The target was a putative pre-16S rRNA nuclease from Balneolaceae.

Target sequence: MTAAYGRYLGIDVGSKRVGIARSDLFKSFASPVGTFSPEESFQEVRRQVESEGPIEGIVVGWPLTPQGDPTHSTELVKEYIKELGRKFPDIKIHREDERYSSRKARKILVESGVPKKKREEKGRVDQAAAAYLLQEFLDSNPNI

Starting antibody Fv, numbered sequentially along each chain: VH: EVTLKESGPALVKPTQTLTLTCTFSGFSLSTNNVSVGWIRQPPGKALEWLANIDYNDEKYYNPSLKNRLTISKDTSKNQVVLTMTNMDPVDTATYYCARMSNQGILVWGQGTMVTVSS VL: DIQMTQSPSSLSASVGDRVTITCLASEDINGDLAWYQQKPGKAPKLLIYAFDLLESGVPSRFSGSGSGTDYTLTISSLQPEDFATYYCQQTVSNFLTFGGGTKVEIK

Folding the sequences together gives this model.
């Protein structure tokens, strides 16, 4: 099987802030890209597709209750995903369970030795959450 | 508006080689993640994928038919060509060209019926 | 290769009925699944991609659901124009595999 090279994006959607992460071309490692307003996040996705490509797919965090039921945030994310599909029909869209991703991203930052001041910046947590969910997706899907 | 149109012979004799051309418009096969492919459907039967060619000139073939299929493209002419060797009456089908994407098949051609008989 | 098993192969239903069609993949496809509608003499038409996202212009009575290996197409209230054959397709890999189809007929 010939594996096409191409990056994946990871997106952690919020009402005010959207965290974005990106993989390397061989889909081995996820790194933060930045934090954006929802409107600016679509502009960044387009920049990645047009200038940093090829982009094969996007994984979006999917918020659920601990029992696996939708929340009000789930509807926000569903609308974001619909707009991604409309704007980027050639890009795969996947969902990744993010039920504890913010808390886990903070734990990873603590364990990595990032100073407390930097760990508490909201944009850094959002970007780290995006990178975490993207990394989990890549690890679970090594044959992409 | 995206369109694809199949052209080629309506009748082929057993053992002959079938050549089908897909001519398309409204998109470029140079665009990232875009591909064009071929699907066939025998009368009254299910869809069967045959082959794809993508923007990077990577080619993908149905493993059960791989030895009989060759796909190529001419991006300047907006054309994709499929050849299928050693045709047999069981290969009688409608052959579709399709604009493929990572989300699925976005647009289908109208299809061309190919009959294989003596 | 990912095999797609679609059931039932055919069904009879009346206008207004709720119809469900099942597609099973031989391995986890993580929502990379599309549904198509085909009417006699016509090319197939994309209904749903990414397992539950409706293509533009598709009526809201169509919905997709599922996860892992198990996926379902539902028509909540069957209309006369919905009598057709439906196909699922995995979109995980460049080796595209279709289900065997489900013919929905008038009872």
């Amino acid at each position: 099987m010939t594996a096409a090279y191409g990056r994946y994006l990871g997106i952690d959607v919020g009402s005010k802030r959207v965290g974005i992460a990106r993989s390397d071309l061989f889909k081995s490692f996820a790194s933060p890209v930045g934090t954006f307003s929802p409107e600016e996040s679509f502009q960044e996705v387009r920049r990645q597709v047009e200038s940093e490509g090829p982009i094969e797919g996007i994984v979006v965090g999917w918020p659920l209750t601990p029992q696996g039921d939708p929340t009000h945030s789930t509807e926000l994310v569903k609308e974001y995903i619909k707009e991604l599909g409309r704007k980027f029909p050639d890009i795969k869209i996947h969902r990744e369970d993010e039920r504890y991703s913010s808390r886990k991203a903070r734990k990873i930052l603590v364990e990595s030795g990032v100073p407390k001041k930097k760990r508490e910046e909201k944009g850094r947590v959002d970007q780290a959450a995006a990178a975490y969910l993207l990394q989990e997706f890549l690890d679970s899907n090594p044959n992409i | 508006e995206v369109t694809l149109k199949e052209s080629g012979p309506a009748l082929v004799k057993p053992t002959q080689t079938l050549t089908l051309t897909c001519t398309f418009s409204g998109f470029s096969l140079s665009t990232n993640n875009v591909s064009v492919g071929w699907i066939r459907q025998p009368p009254g039967k299910a869809l069967e994928w045959l082959a794809n060619i993508d923007y990077n000139d990577e080619k993908y073939y149905n493993p059960s038919l791989k030895n009989r299929l060759t796909i190529s493209k001419d991006t300047s002419k907006n054309q994709v060509v499929l050849t299928m060797t050693n045709m047999d009456p069981v290969d009688t089908a409608t052959y579709y060209c399709a604009r493929m994407s990572n989300q699925g098949i976005l647009v289908w051609g109208q299809g061309t019926m190919v009959t294989v008989s003596s | 290769d990912i095999q797609m098993t679609q059931s039932p192969s055919s069904l009879s239903a009346s206008v207004g009925d709720r119809v469900t069609i099942t597609c099973l993949a031989s391995e986890d496809i993580n929502g990379d699944l599309a549904w198509y509608q085909q009417k006699p003499g016509k090319a197939p038409k994309l209904l749903i991609y990414a397992f539950d996202l409706l293509e533009s212009g598709v009526p809201s009575r169509f919905s997709g659901s599922g996860s892992g290996t198990d996926y379902t197409l539902t028509i909540s209230s069957l209309q006369p124009e919905d009598f057709a054959t439906y196909y699922c397709q995995q979109t995980v890999s460049n080796f595209l595999t279709f289900g065997g189809g489900t013919k929905v007929e008038i009872k």

All structures and outcomes described here were predicted by a model, and none was measured.

Step 1 combined VH N32T and V34Y with VL D32L and S93P. VL D32 had salt-bridged target K92 and hydrogen-bonded to target H94, while the others made little contact. According to the prediction, these swaps made the binder far worse at holding the target. No reliable pose emerged, perhaps because leucine could supply neither polar interaction. The starting design remained the parent sequence, the base for further swaps.

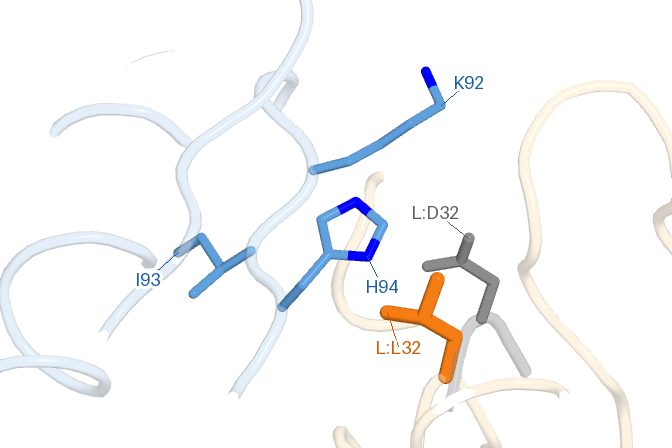
VL D32L is shown beside target K92 and H94, with the old side chain gray, the new one orange and target residues blue. These views use one predicted model apiece and draw its polar contacts as dashes; a bond that most other predictions lack is treated as absent in the text.

Step 2 made VH V34R, E58Y and Q103T with VL D32K. VH Q103 had hydrogen-bonded to the backbone of target F88, P89 and I91. The set was notable for sharply impairing predicted binding. Its contacts were uncertain, but a lysine facing target K92 could have turned attraction into repulsion.

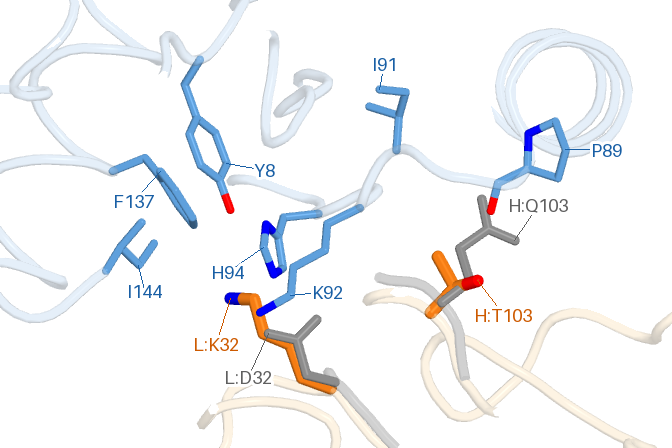
VH Q103T and VL D32K are overlaid on the parent pose near target P89, I91 and K92.

Step 3 tried VH N33F with VL V92D and S93E. VH N33 had hydrogen-bonded to the backbone of target I55, and the backbone of VL V92 to target K92. The variant was predicted to bind much more loosely than the parent sequence. It could not be placed reliably, possibly because phenylalanine added bulk and removed a hydrogen-bonding group.

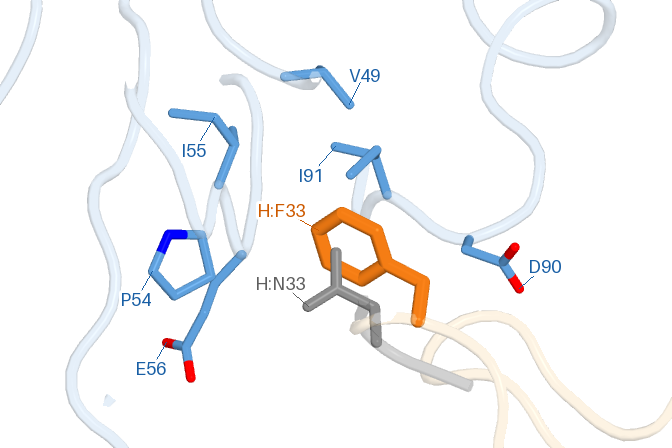
VH N33F is overlaid on the parent pose near target I55 and D90.

Step 4 introduced VH R99N and N102T with VL N30S and L53R. VH R99 had salt-bridged target D90, VH N102 had bonded to that residue's backbone, and VL L53 had rested against target I81. Predicted affinity stood far below that of the parent sequence. Without a trustworthy pose, losing the salt bridge was only one plausible cause.

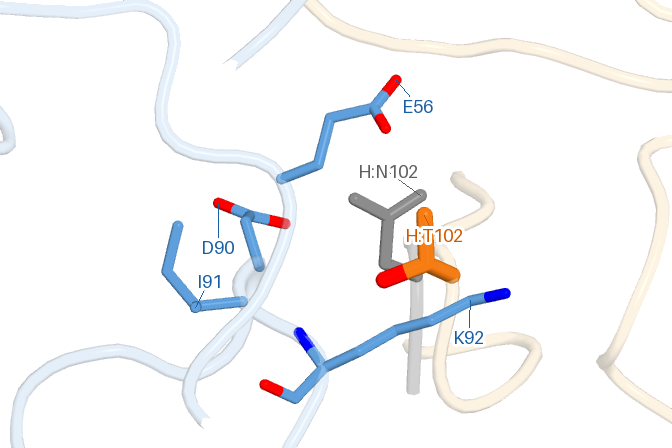
VH N102T is overlaid on the parent pose near target D90 and K92.

Step 5 paired VH V34D and Q103M with VL N30K and Y49L. VH Q103 had bonded to the target backbone, VH V34 had grazed target D90, and framework residue VL Y49 had brushed target G85 and R86. Modelled binding was sharply down against the parent sequence. The new contacts were unresolved, though methionine's lack of an amide may have mattered.

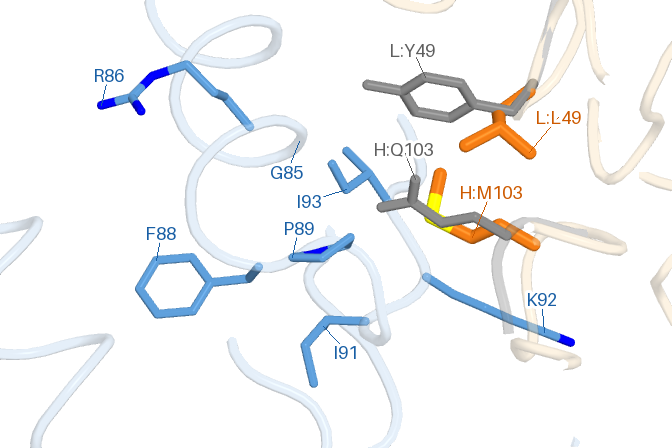
VH Q103M and VL Y49L are overlaid on the parent pose near target G85, R86 and P89.

Step 6 made VH N102Y and Q103V with VL N30F and D32N. Both VH residues, in CDR-H3, had hydrogen-bonded to the target backbone around D90. The model judged this variant far worse at holding the target. No clear pose remained, perhaps reflecting the loss of those amides along with the charge facing target K92.

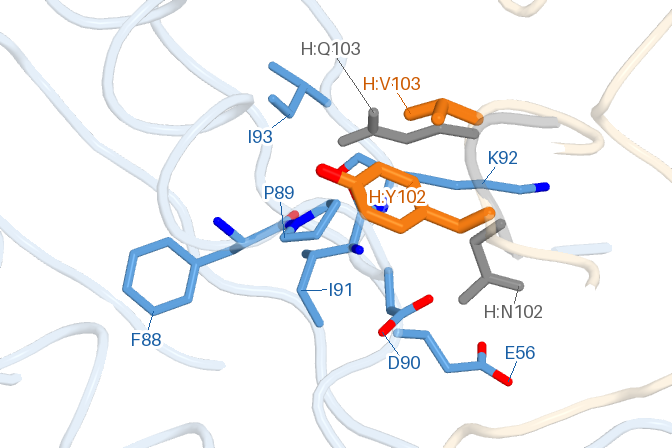
VH N102Y and Q103V are overlaid on the parent pose near target P89, D90 and I91.

Step 7 combined VH N33S, R99P and S101N with VL Y49R. The old VH residues had all contacted target D90. What stood out was a large loss of predicted binding. The geometry was uncertain, but proline removed a positive charge and may also have distorted CDR-H3.

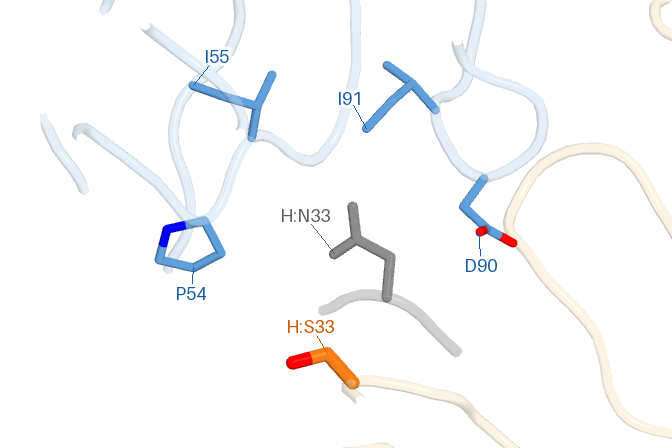
VH N33S is overlaid on the parent pose near target I55 and D90.

Step 8 tried VH E58Q and S101R with VL F51R and S93N. VH S101 had lain against target D90, and VL F51 against target R95. The variant was expected to bind more loosely than the parent sequence. VH R101 gained a salt bridge to target D90, but VL R51 sat near the likewise positive target R95. The pose shifted, and VL D32 lost its bridge to target K92. Repulsion may have outweighed the gain.

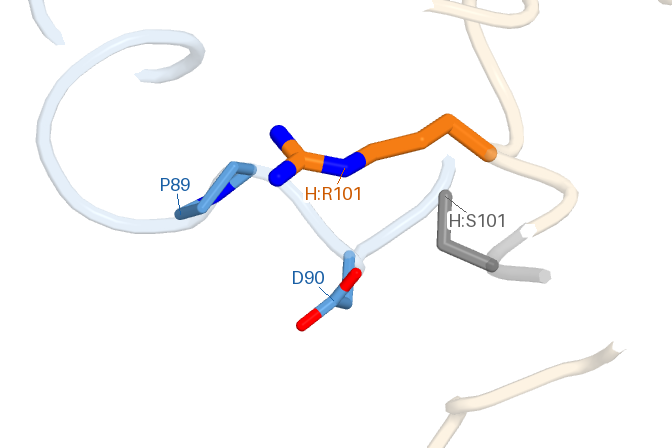
VH S101R is shown with target P89 and D90.

Step 9 introduced VH N33M, Y55L and R99K with VL N30L. VH N33 and R99 had engaged target I55 and D90, while VH Y55 and VL N30 made only glancing contact. Computed affinity stood far below that of the parent sequence. No dependable pose explained why, but keeping a positive charge at VH 99 was not enough in this combination.

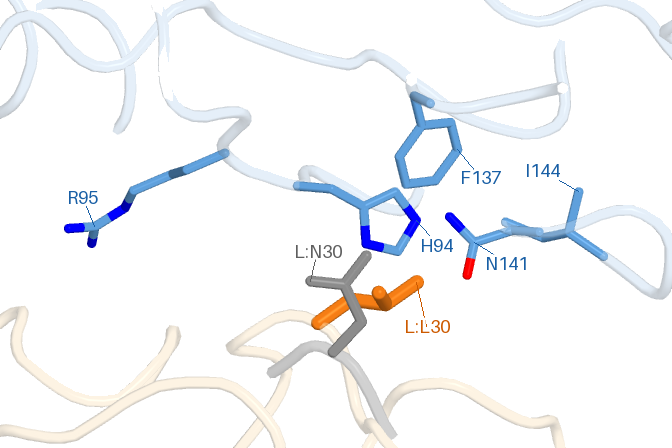
VL N30L is shown with target H94, F137 and N141.

Step 10 made VH N56Q, E58Q and L106M. In CDR-H2, N56 had lacked a steady contact and E58 had grazed target T2, while L106 in CDR-H3 had brushed target D90. Predicted binding was up, and this variant became the parent sequence. VH Q56 met target A4 and hydrogen-bonded to the backbone of target Y5, and VH Q58 bonded to that of target T2. VH N102 lost its bond to target D90. The longer reach at VH 56 plausibly helped engage the target's N-terminus, though no swap was tested alone.

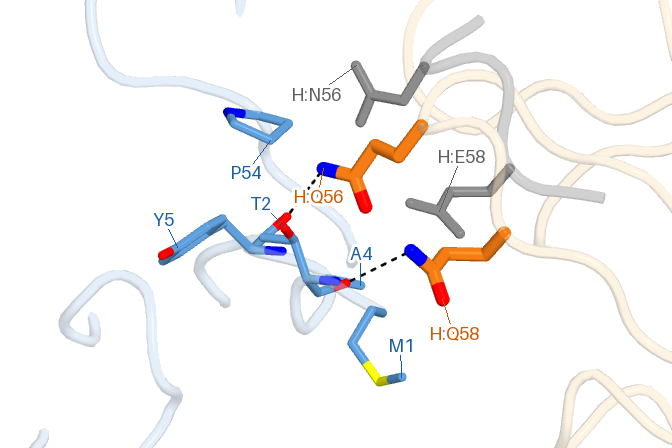
VH N56Q and E58Q are shown with target T2, A4 and Y5.

Step 11 paired VH Q56L and N102H with VL D32Q and Y49T. VH Q56 and N102 had bonded to the backbone of target Y5 and E56, respectively, and VL D32 had bridged to target K92. By the prediction, the swaps left the binder far worse at holding the target. No credible pose was found, perhaps because several polar contacts were disturbed together.

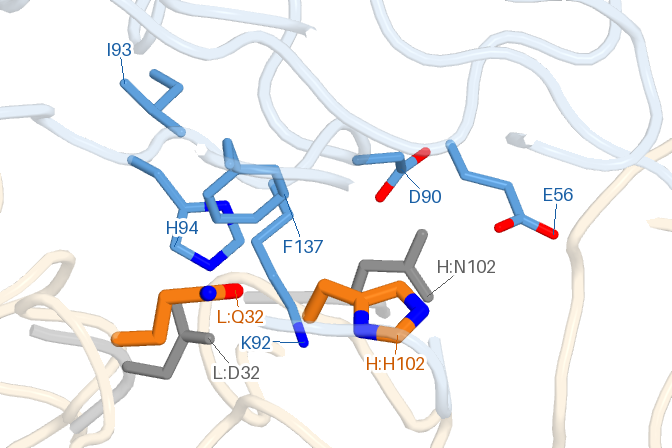
VH N102H and VL D32Q are overlaid on the parent pose near target E56, K92 and H94.

Step 12 combined VH T31Y and S101A with VL D52N. Both VH residues had sat by target D90, and VL D52 had salt-bridged target K78 and R95. The combination deserved attention for greatly weakening modelled binding. Its contacts could not be read, but neutralizing an acid beside that basic patch was a possible cause.

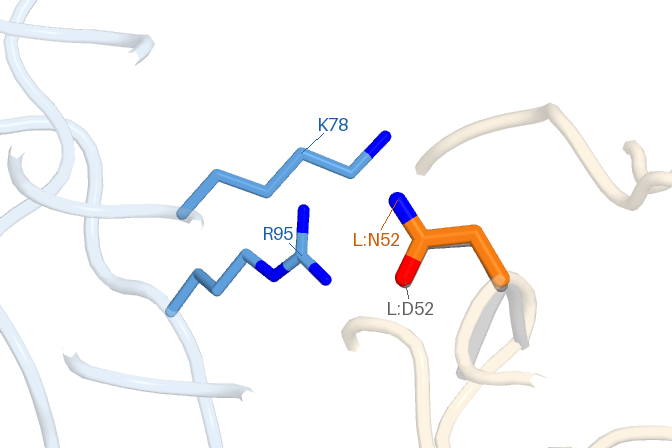
VL D52N is overlaid on the parent pose near target K78 and R95.

Step 13 tried VH Y55W, Q58L and Q103N with VL T91H. VH Y55 had leaned on target P54, VH Q58 and Q103 had bonded to the target backbone, and VL T91 had bonded through its own backbone to target K92. The variant was predicted to bind more tightly and became the parent sequence. VH W55 stayed against target P54, and VH L58 settled against target T2 and A4. VH N103 kept the backbone bonds to target P89 and I91, and VL H91 kept the bond to target K92. Together, the swaps may have improved nonpolar packing while preserving the central hydrogen bonds.

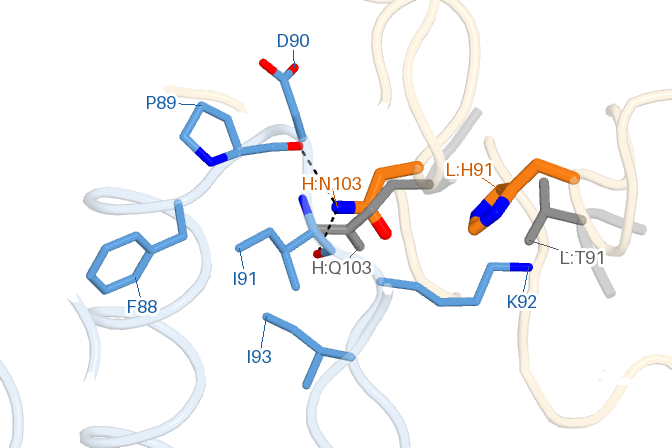
VH Q103N and VL T91H are shown with target P89, I91 and K92.

Step 14 made VL D32Q, N94K and L96W. Only D32 had made steady contact, with target K92 and H94. Predicted affinity stood below that of the parent sequence. VL Q32 bonded to the backbone of target I93 but formed no salt bridge, and the other new residues found no lasting partner. VH N103 also lost its bond to target I91. The missing negative charge seemed the likeliest cause.

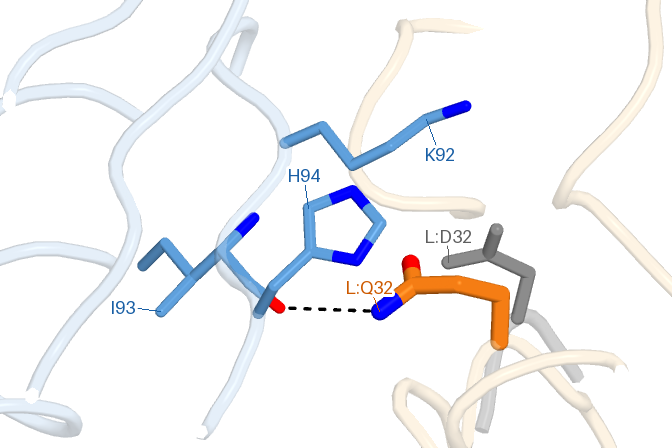
VL D32Q is shown with target K92, I93 and H94.

Step 15 introduced VH L58Q with VL N30D and D32N. These positions had touched target T2 and A4, target H94, and target K92 and H94, respectively. Computed binding was down against the parent sequence. VH Q58 regained its backbone bond to target T2, but VL D30 lost steady contact and VL N32 only hydrogen-bonded to target K92. VH N103 lost its backbone bonds too. Again, an amide appeared a poor substitute for the acid at VL 32.

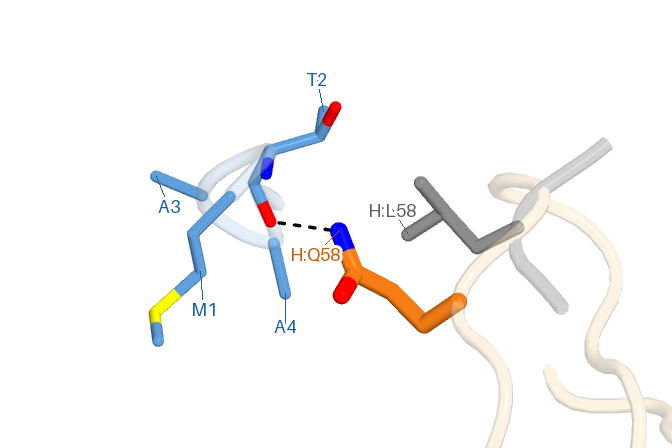
VH L58Q is shown with target T2 and A4.

Step 16 combined VH N102K with VL D32L, Y49L and H91M. VH N102 had bonded to the backbone of target E56 and, like VL D32 and H91, had contacted target K92. According to the model, the binder became far worse at holding the target. No convincing pose survived, possibly because a positive charge arrived near target K92 as a negative one left.

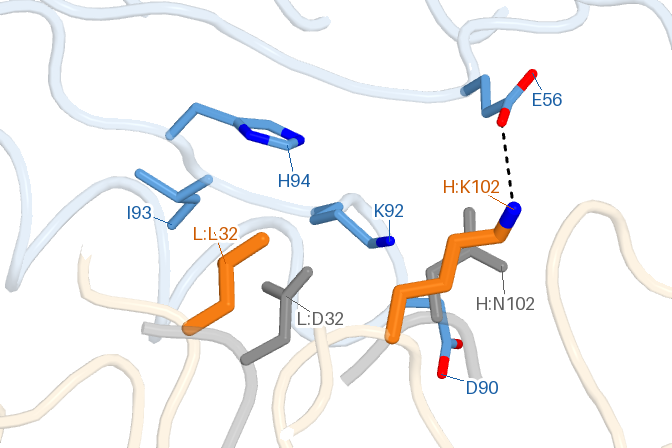
VH N102K and VL D32L are shown with target E56, K92 and H94.

The best design came from step 13 and carried VH Y55W, N56Q, E58L, Q103N and L106M with VL T91H. It was predicted to bind far better than the start, with moderate confidence in its interface.

Final sequence: VH: EVTLKESGPALVKPTQTLTLTCTFSGFSLSTNNVSVGWIRQPPGKALEWLANIDWQDLKYYNPSLKNRLTISKDTSKNQVVLTMTNMDPVDTATYYCARMSNNGIMVWGQGTMVTVSS VL: DIQMTQSPSSLSASVGDRVTITCLASEDINGDLAWYQQKPGKAPKLLIYAFDLLESGVPSRFSGSGSGTDYTLTISSLQPEDFATYYCQQHVSNFLTFGGGTKVEIK

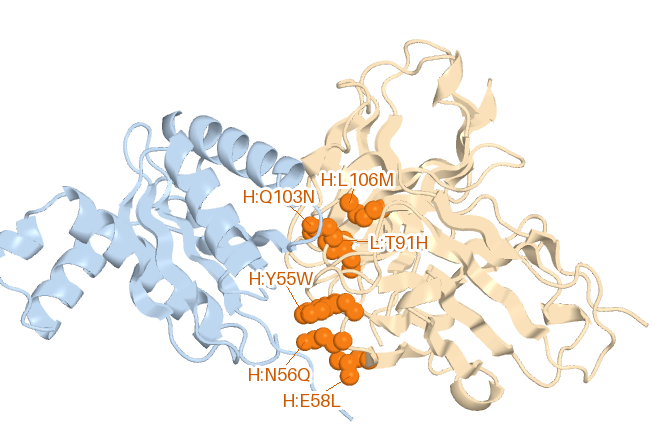
The final complex is shown with the target pale blue, the binder pale orange and side chains that differ from the start as orange spheres.

The predictions favored complementary charges: VH R99 facing target D90, VL D32 facing target K92, and VL D52 facing target R95. They also favored amides at VH 33, 102 and 103, bonding to the backbone of target I55, E56, P89 and I91. Around these, nonpolar side chains suited VH 55 and 58, against target P54, T2 and A4, and VL 51 and 53, against target R95 and I81. VL 91 and 92 held target K92 through their backbones, so their side-chain needs were less clear.

Because swaps always came in groups, each preference remained an inference. Both predicted gains included changes to CDR-H2 at the edge of the interface. The model disfavored sets that removed the salt bridges, replaced the central amides with other chemistry, or put positive charge beside target K92 or R95.